# Side-chain swaps in a nanobody against 5-hydroxyisourate hydrolase

The target is 5-hydroxyisourate hydrolase: MGLSTHVLDTMHGGPAAGMEVALFTTEGDAATLVRRFTLNADGRSDGPLYDNSTLKTGTYRLVFDVAGYFKARGVALPEPNFLNKVSLDFGVAHADQHYHVPLLVSPWSYSTYRGS

Starting nanobody: EVQLLESGGGLVQPGGSLRLSCAASGFTVEDDFMSWVRQAPGKGPEWVSGIINDGGRTYYADSVQGRFTISRDNSKNTLYLQMNSLRAEDTAVYYCARLDFSGSGSSSLWGLFSSRGQGTLVTVSS

Modelled complex:
Amino acid sequence: MGLSTHVLDTMHGGPAAGMEVALFTTEGDAATLVRRFTLNADGRSDGPLYDNSTLKTGTYRLVFDVAGYFKARGVALPEPNFLNKVSLDFGVAHADQHYHVPLLVSPWSYSTYRGS
Amino acid sequence: EVQLLESGGGLVQPGGSLRLSCAASGFTVEDDFMSWVRQAPGKGPEWVSGIINDGGRTYYADSVQGRFTISRDNSKNTLYLQMNSLRAEDTAVYYCARLDFSGSGSSSLWGLFSSRGQGTLVTVSS
Repeated sequence: MGLSTHVLDTMHGGPAAGMEVALFTTEGDAATLVRRFTLNADGRSDGPLYDNSTLKTGTYRLVFDVAGYFKARGVALPEPNFLNKVSLDFGVAHADQHYHVPLLVSPWSYSTYRGS
Repeated sequence: EVQLLESGGGLVQPGGSLRLSCAASGFTVEDDFMSWVRQAPGKGPEWVSGIINDGGRTYYADSVQGRFTISRDNSKNTLYLQMNSLRAEDTAVYYCARLDFSGSGSSSLWGLFSSRGQGTLVTVSS
């Protein structure tokens, strides 16, 4: 278990299937793309983003295409939309621990927490 | 052993109120993202409300916002859902559920929740 994420669509009460996500490593203001992926039917990546043997201490960024997701669901959003992409910058201090970084999101607000 | 036991369901008229309870054992409700999930007859599950371990922040699906209130009593290790202004479309089996990463590959919301109780039936009907 290394690094994982999932997204709950709090407007509709279900997983945010089909949302596009990008994972980066960061160093100061610089970010290096690790991968892009699409959330599956459970609102998760298909596997861990890193497993225990590959996760490193450091800083990371997940970028979630929230507006694209809600538009694809047929939600009428204003122009410009209030939330567009949501970025979560977080740190991994102990690479031997699992890090779960979820997103709870509606068109108007979001939250995260460190899951177990 | 993790166990969740829902109670408080019943028959109620439209506009009425009910309070659901969920007694938990084998873990501490304060430590997890606890949720209520409902499943109407013949339909898939719908997440209704949640309360997060970080300061007890609460979240609601649009369909119940302003009518339902989630809460917990940490001294009793118990989760609650106060349901007001009930409507016929609120008829469902209501489950107390624990959101964690350990759920596995499912095409439904249940893939986000590793543990749930047996459910308690709420029927809103004249």

Every structure and binding outcome here is computed, with no experimental measurement behind it.

## Design 1: F33Y

For the binder carrying F33Y, predicted association is disfavored relative to the parent sequence, meaning the best design so far. F33, in CDR1, sits against target L8, L104 and Y113. Tyrosine adds a hydroxyl that may be costly to bury on this largely nonpolar patch, though the variant has no reliable pose to confirm that.

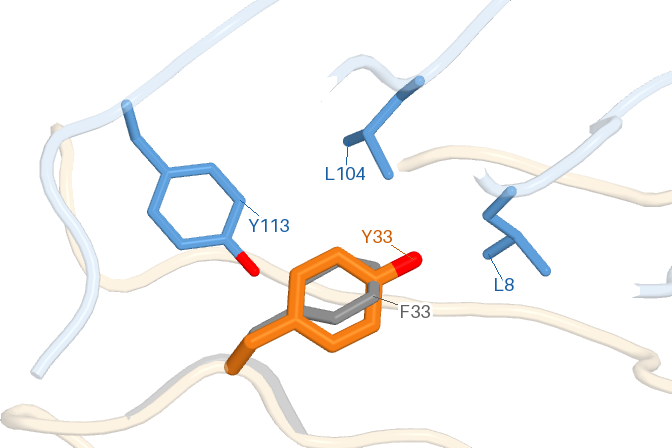
F33Y overlaid on the parent pose near target L8, L104 and Y113, with the old side chain gray, the new one orange and target residues blue. Each close-up shows one of several predicted models, with close polar atoms joined by dashes; only those that persist from model to model count as bonds in the text.

## Design 2: F33Y and Y59F

The F33Y/Y59F variant's predicted binding underperforms the parent sequence. Y59, in CDR2, hydrogen-bonds to target S111, and phenylalanine lacks the hydroxyl for that job. The pose is uncertain, and since F33Y is unfavorable alone, the effect of Y59F stays unresolved.

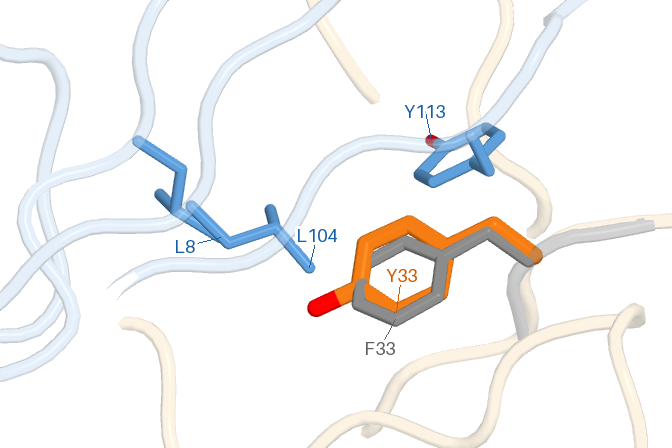
F33Y overlaid on the parent pose beside target L8, L104 and Y113.

## Design 3: L99Q and L112Y

With L99Q and L112Y in place, the modelled binder appears to underperform the parent sequence. Both CDR3 leucines lean on target H6, and L112 also meets target P15 and R44. Glutamine adds polarity and tyrosine adds bulk, but no dependable pose emerges, and either swap could be responsible.

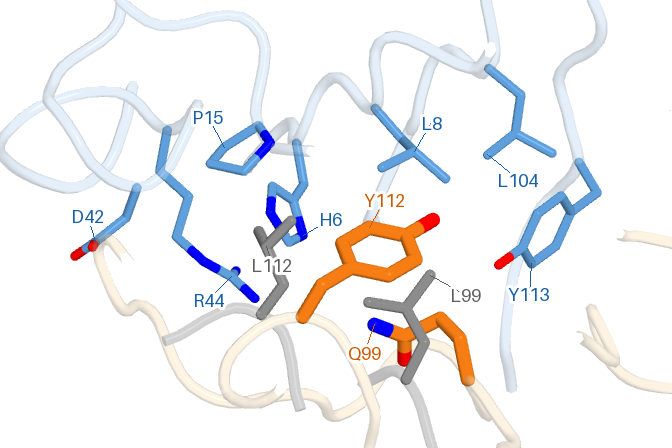
L99Q and L112Y with target H6, P15, R44 and Y113.

## Design 4: L112V

With L112V, the binder is predicted to bind less avidly than the parent sequence. Valine keeps the site hydrophobic but is shorter and branches closer to the backbone. It may fit poorly against target H6, P15 and R44, although the variant's placement is too uncertain to tell.

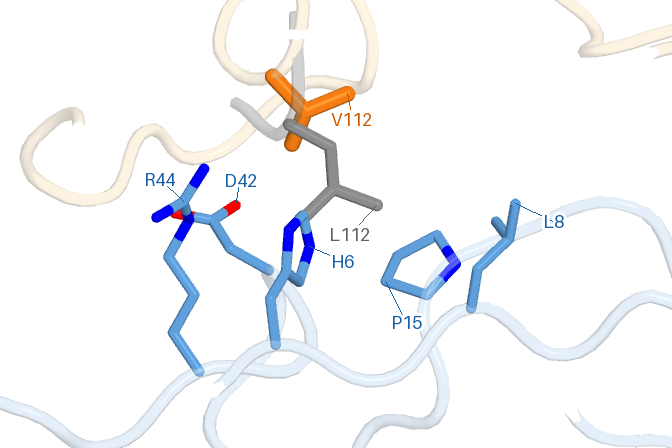
L112V near target H6, P15 and R44.

## Design 5: F101P and S108G

For the binder carrying F101P and S108G in CDR3, computed association is on par with the parent sequence, and neither swap is kept. Proline preserves phenylalanine's contact with target H100 and its backbone hydrogen bond to target R44, suggesting that the aromatic ring is dispensable in this background. G108 forms a backbone hydrogen bond to target D42, which serine only grazes, while binder D62 loses its backbone bond to target M11. Gain and loss may cancel.

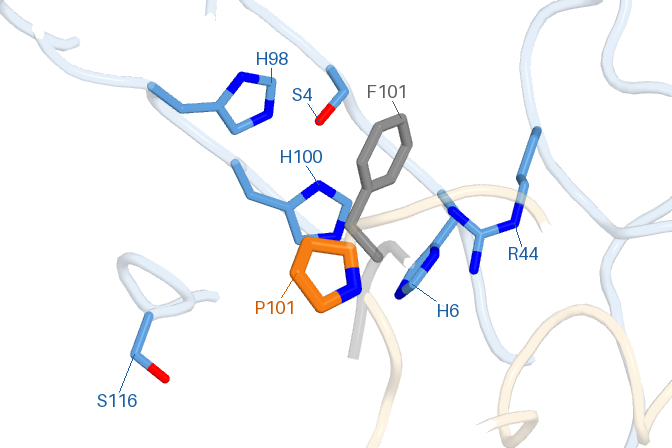
F101P beside target R44, H98 and H100.

## Design 6: F33M and I52P

The F33M/I52P variant's modelled binding falls short of the parent sequence. Binder F33 and CDR2 residue I52 both touch target Y113. Methionine trades a flat ring for a flexible chain, while proline restricts the backbone and removes its amide hydrogen. Either could disturb this patch, but the new contacts cannot be assigned reliably.

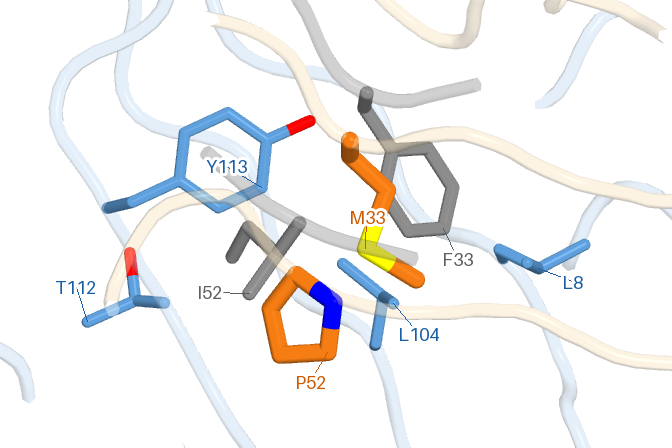
F33M and I52P near target L8, L104 and Y113.

## Design 7: D32L

With D32L in place, the binder is expected to underperform the parent sequence. D32, in CDR1, only brushes S116, the target's C-terminal residue, and the variant yields no trustworthy pose. So little contact does not explain the decline.

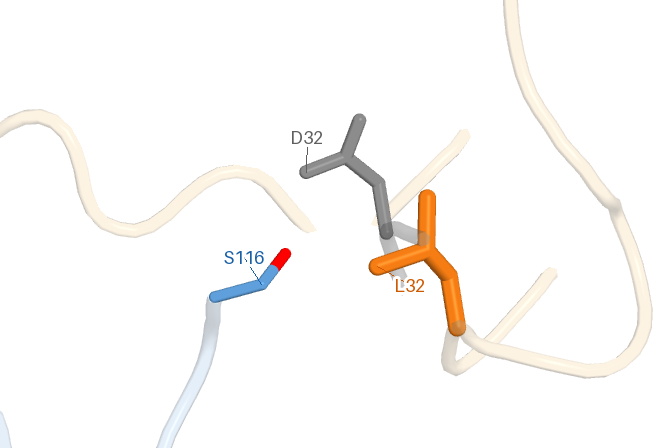
D32L next to target S116.

## Design 8: F33I and F101Y

With F33I and F101Y, the prediction is less avid binding than the parent sequence. Isoleucine removes the ring facing target L8, L104 and Y113, and tyrosine adds a hydroxyl near target H100. The binding geometry is unresolved, and this pairing cannot separate the two effects.

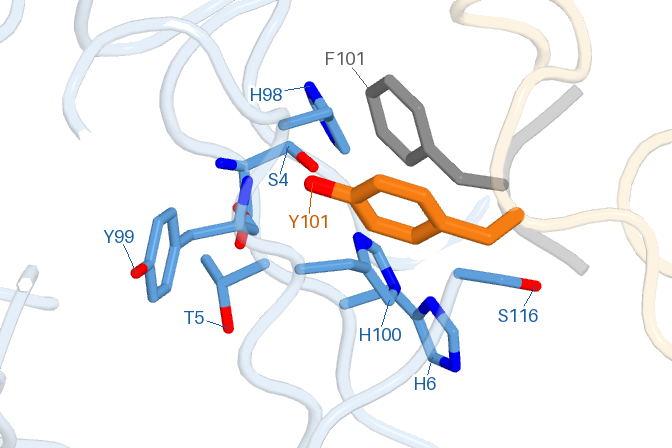
F101Y overlaid on the parent pose near target H6, H98 and H100.

## Design 9: I52P and L112Y

For the binder carrying I52P and L112Y, predicted association is disfavored relative to the parent sequence. Proline may distort CDR2 beside target Y113, and tyrosine may crowd the space by target H6 and P15. Both ideas are tentative, since neither swap appears alone and the complex is poorly defined.

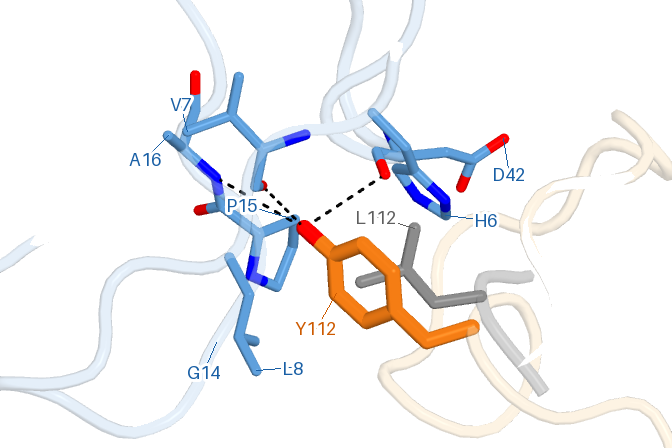
L112Y among target H6, L8, P15 and D42.

## Design 10: L99E

The L99E variant's predicted binding far outperforms the parent sequence, and it becomes the new parent. Leucine simply rests against target H6. Glutamate keeps that contact, lies against target Y113, and hydrogen-bonds to both Y113 and the backbone of target S116. Nearby, binder F101 gains contact with S116 and a backbone-to-backbone hydrogen bond to it.

A leucine at an interface can occupy a site better suited to a polar group. Here, glutamate's methylenes probably preserve the packing while its carboxylate reaches hydrogen-bond donors in the target's tail.

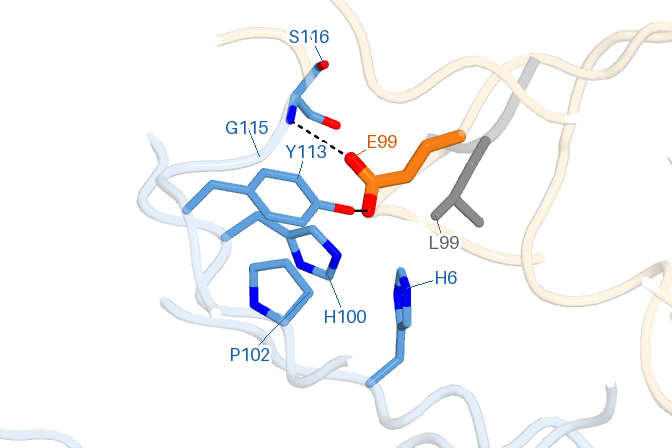
L99E with target H6, H100, Y113 and S116.

## Design 11: D32Y and S114G

With D32Y and S114G in place, the modelled binder appears to outbind the parent sequence, so both join L99E in the new parent. In the L99E background, D32 hydrogen-bonds to target S116, and tyrosine replaces that bond with close packing. Binder D31 gains a backbone hydrogen bond to S116, and binder E99 now reaches target H100.

Binder position 114 has no persistent target contact before or after, but glycine could let CDR3 settle differently. The credit therefore belongs to the pair.

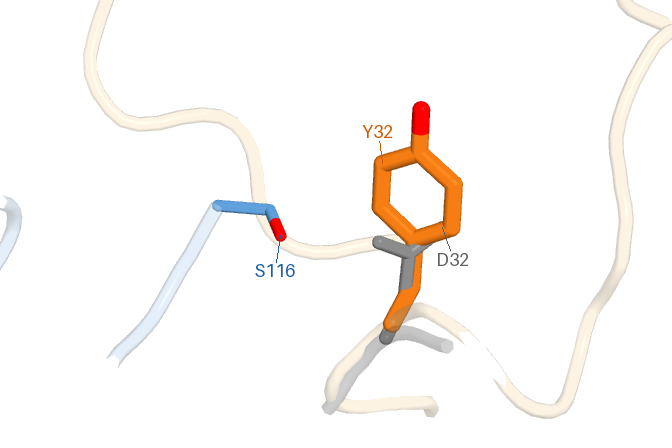
D32Y beside target S116.

## Design 12: I52M

With I52M, the binder is predicted to bind far less avidly than the parent sequence. Methionine still touches target Y113, so the visible changes lie elsewhere. Binder E99 gains a hydrogen bond to target H6 but loses its contact with target H100 and its bond to the S116 backbone. The longer side chain may shift the fit around Y113, a partner it shares with E99.

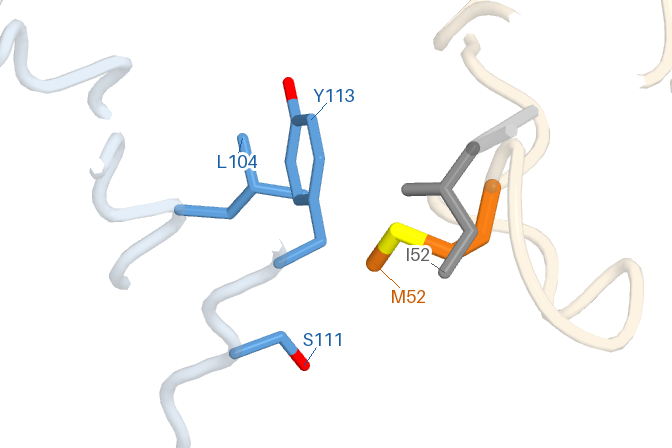
I52M near target L104, S111 and Y113.

## Design 13: F33I

For the binder carrying F33I, computed association is strongly disfavored relative to the parent sequence. Tested alone, this swap indicates that hydrophobicity is not enough. No reliable pose results, but a compact, branched side chain plausibly cannot span target L8, L104 and Y113 as the phenyl ring does.

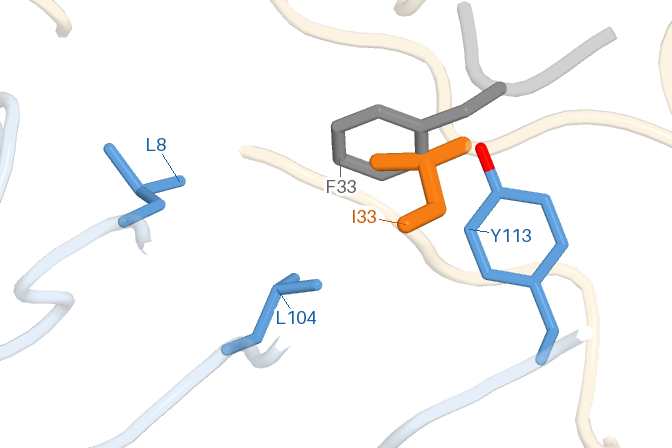
F33I facing target L8, L104 and Y113.

## Design 14: F33L and S108G

The F33L/S108G variant's predicted binding falls far below the parent sequence. Leucine retains target Y113 but loses L8 and L104. Binder E99 no longer nestles against target H100 and Y113, and it exchanges its bond to the S116 backbone for one to H6. G108 again bonds to target D42, and binder L112 picks up target P15, without rescuing the design. Given the other results at position 33, the missing ring is the likelier cause.

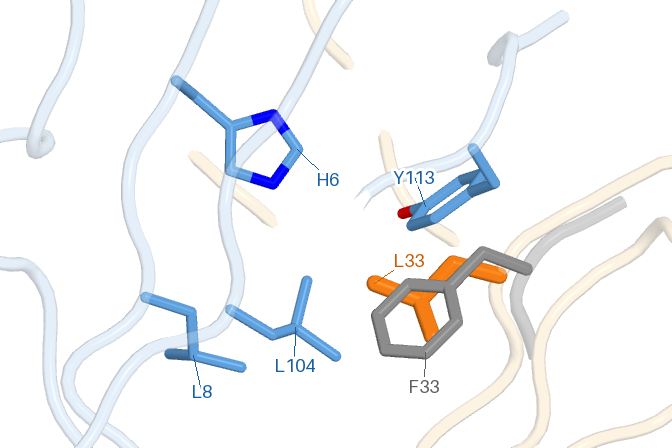
F33L with target H6, L8, L104 and Y113.

## Design 15: D100S and L112H

With D100S and L112H in CDR3, the modelled binder appears to underperform the parent sequence. Serine keeps aspartate's backbone hydrogen bond to target R44. Where leucine presses against target H6 and R44, histidine contacts H6 and V7 and forms hydrogen bonds with H6, the D42 backbone and, through its own backbone, R44. Binder E99 loses target H100. The added bonds may not repay the cost of stripping water from histidine, though D100S could also contribute.

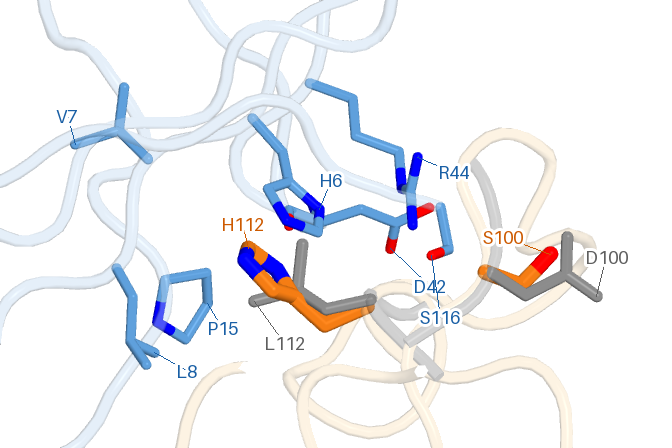
L112H and D100S near target H6, V7, D42 and R44.

## Design 16: G103W and L109F

With G103W and L109F in CDR3, the binder is expected to bind less avidly than the parent sequence. Glycine hardly reaches target R44, whereas tryptophan spreads across target M1 and R44 through P48. F109 keeps leucine's partners, target G14 and P15. Binder L112 gains target D42, but E99 again loses target H100. The larger footprint may come at the expense of the central fit.

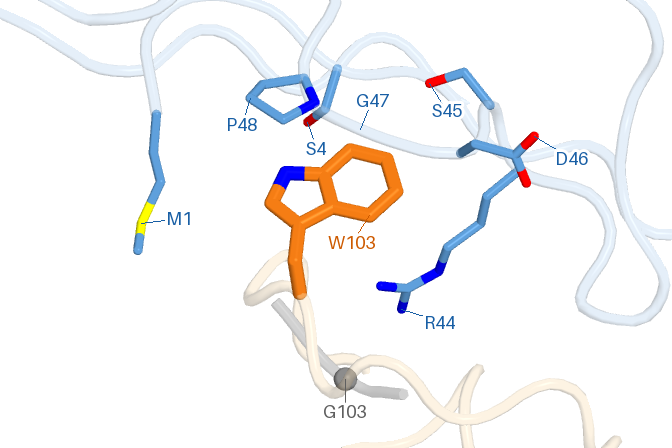
G103W, with the old binder overlaid on the new pose, near target M1 and R44 through P48.

## Design 17: E99D and G105R

For the binder carrying E99D and G105R, predicted association is heavily disfavored relative to the parent sequence. Aspartate keeps the charge and the hydrogen bond to target Y113, but loses the packing against H6, H100 and Y113 and the bond to the S116 backbone. CDR3 position 105 only skims target D42 either way, and binder L112 gains target P15. The contacts suggest that aspartate is a methylene too short, although the swap is not isolated.

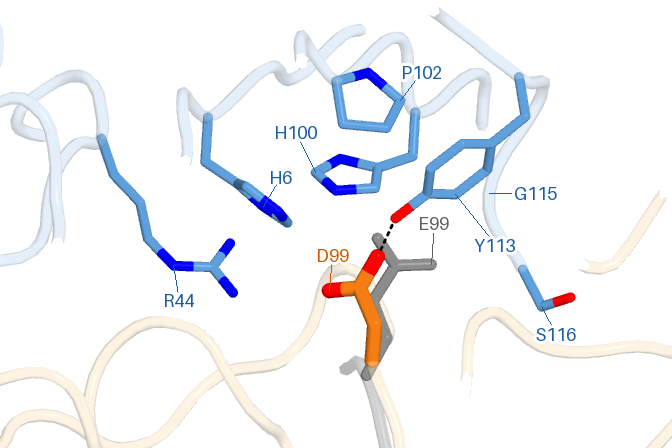
E99D with target H6, H100, Y113 and S116.

## Design 18: F33I and F101L

The F33I/F101L variant's computed binding greatly underperforms the parent sequence. In the parent, F101 lies against target H98, H100 and S116, and leucine may cover less of that surface. However, the variant cannot be placed with confidence, and F33I alone already causes a large drop, so the cost of F101L is unknown.

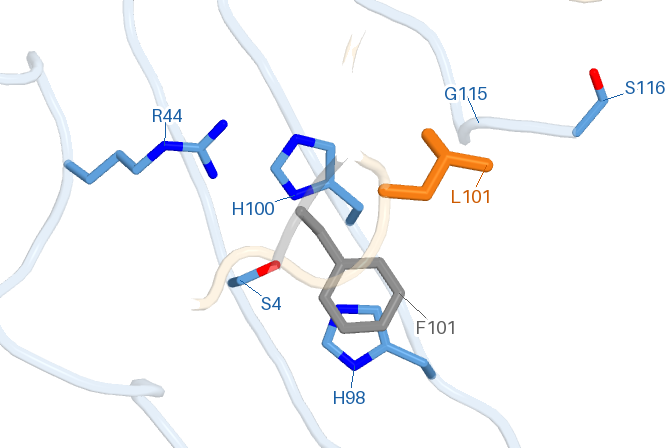
F101L beside target R44, H98, H100 and S116.

## What this target wants from a binder

Design 11 is the best overall, carrying D32Y, L99E and S114G, and is predicted to bind far better than the starting nanobody.

Final sequence: EVQLLESGGGLVQPGGSLRLSCAASGFTVEDYFMSWVRQAPGKGPEWVSGIINDGGRTYYADSVQGRFTISRDNSKNTLYLQMNSLRAEDTAVYYCAREDFSGSGSSSLWGLFGSRGQGTLVTVSS

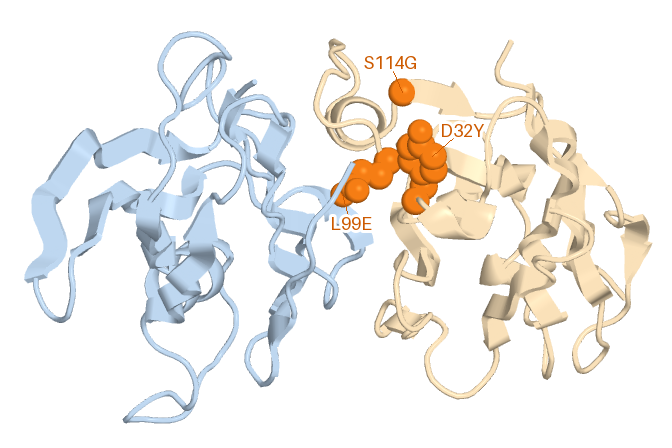
The final complex, with the target pale blue, the binder pale orange and the side chains changed from the start as orange spheres.

The predictions favor glutamate at binder position 99, long enough to lie against target H6 and H100 while hydrogen-bonding to Y113 and the S116 backbone. They also favor phenylalanine at 33, spanning target L8, L104 and Y113, with isoleucine at 52 beside Y113 and leucine at 112 against H6 and R44. Binder Y32, beside the target's tail, is favored together with G114.

Around this core, the backbones of binder D100, F101 and G111 bond to target R44. Framework W47 covers target L8, T10 and G13, binder Y59 bonds to target S111, and binder L109 meets target G14 and P15, though none of these positions is tested alone.

The predictions argue against replacing F33, even conservatively, and against methionine at 52, valine at 112 and probably a shorter acid at 99. Extra contacts elsewhere do not assure improvement, and every variant seen to lose the contact between binder E99 and target H100 is predicted to bind more weakly.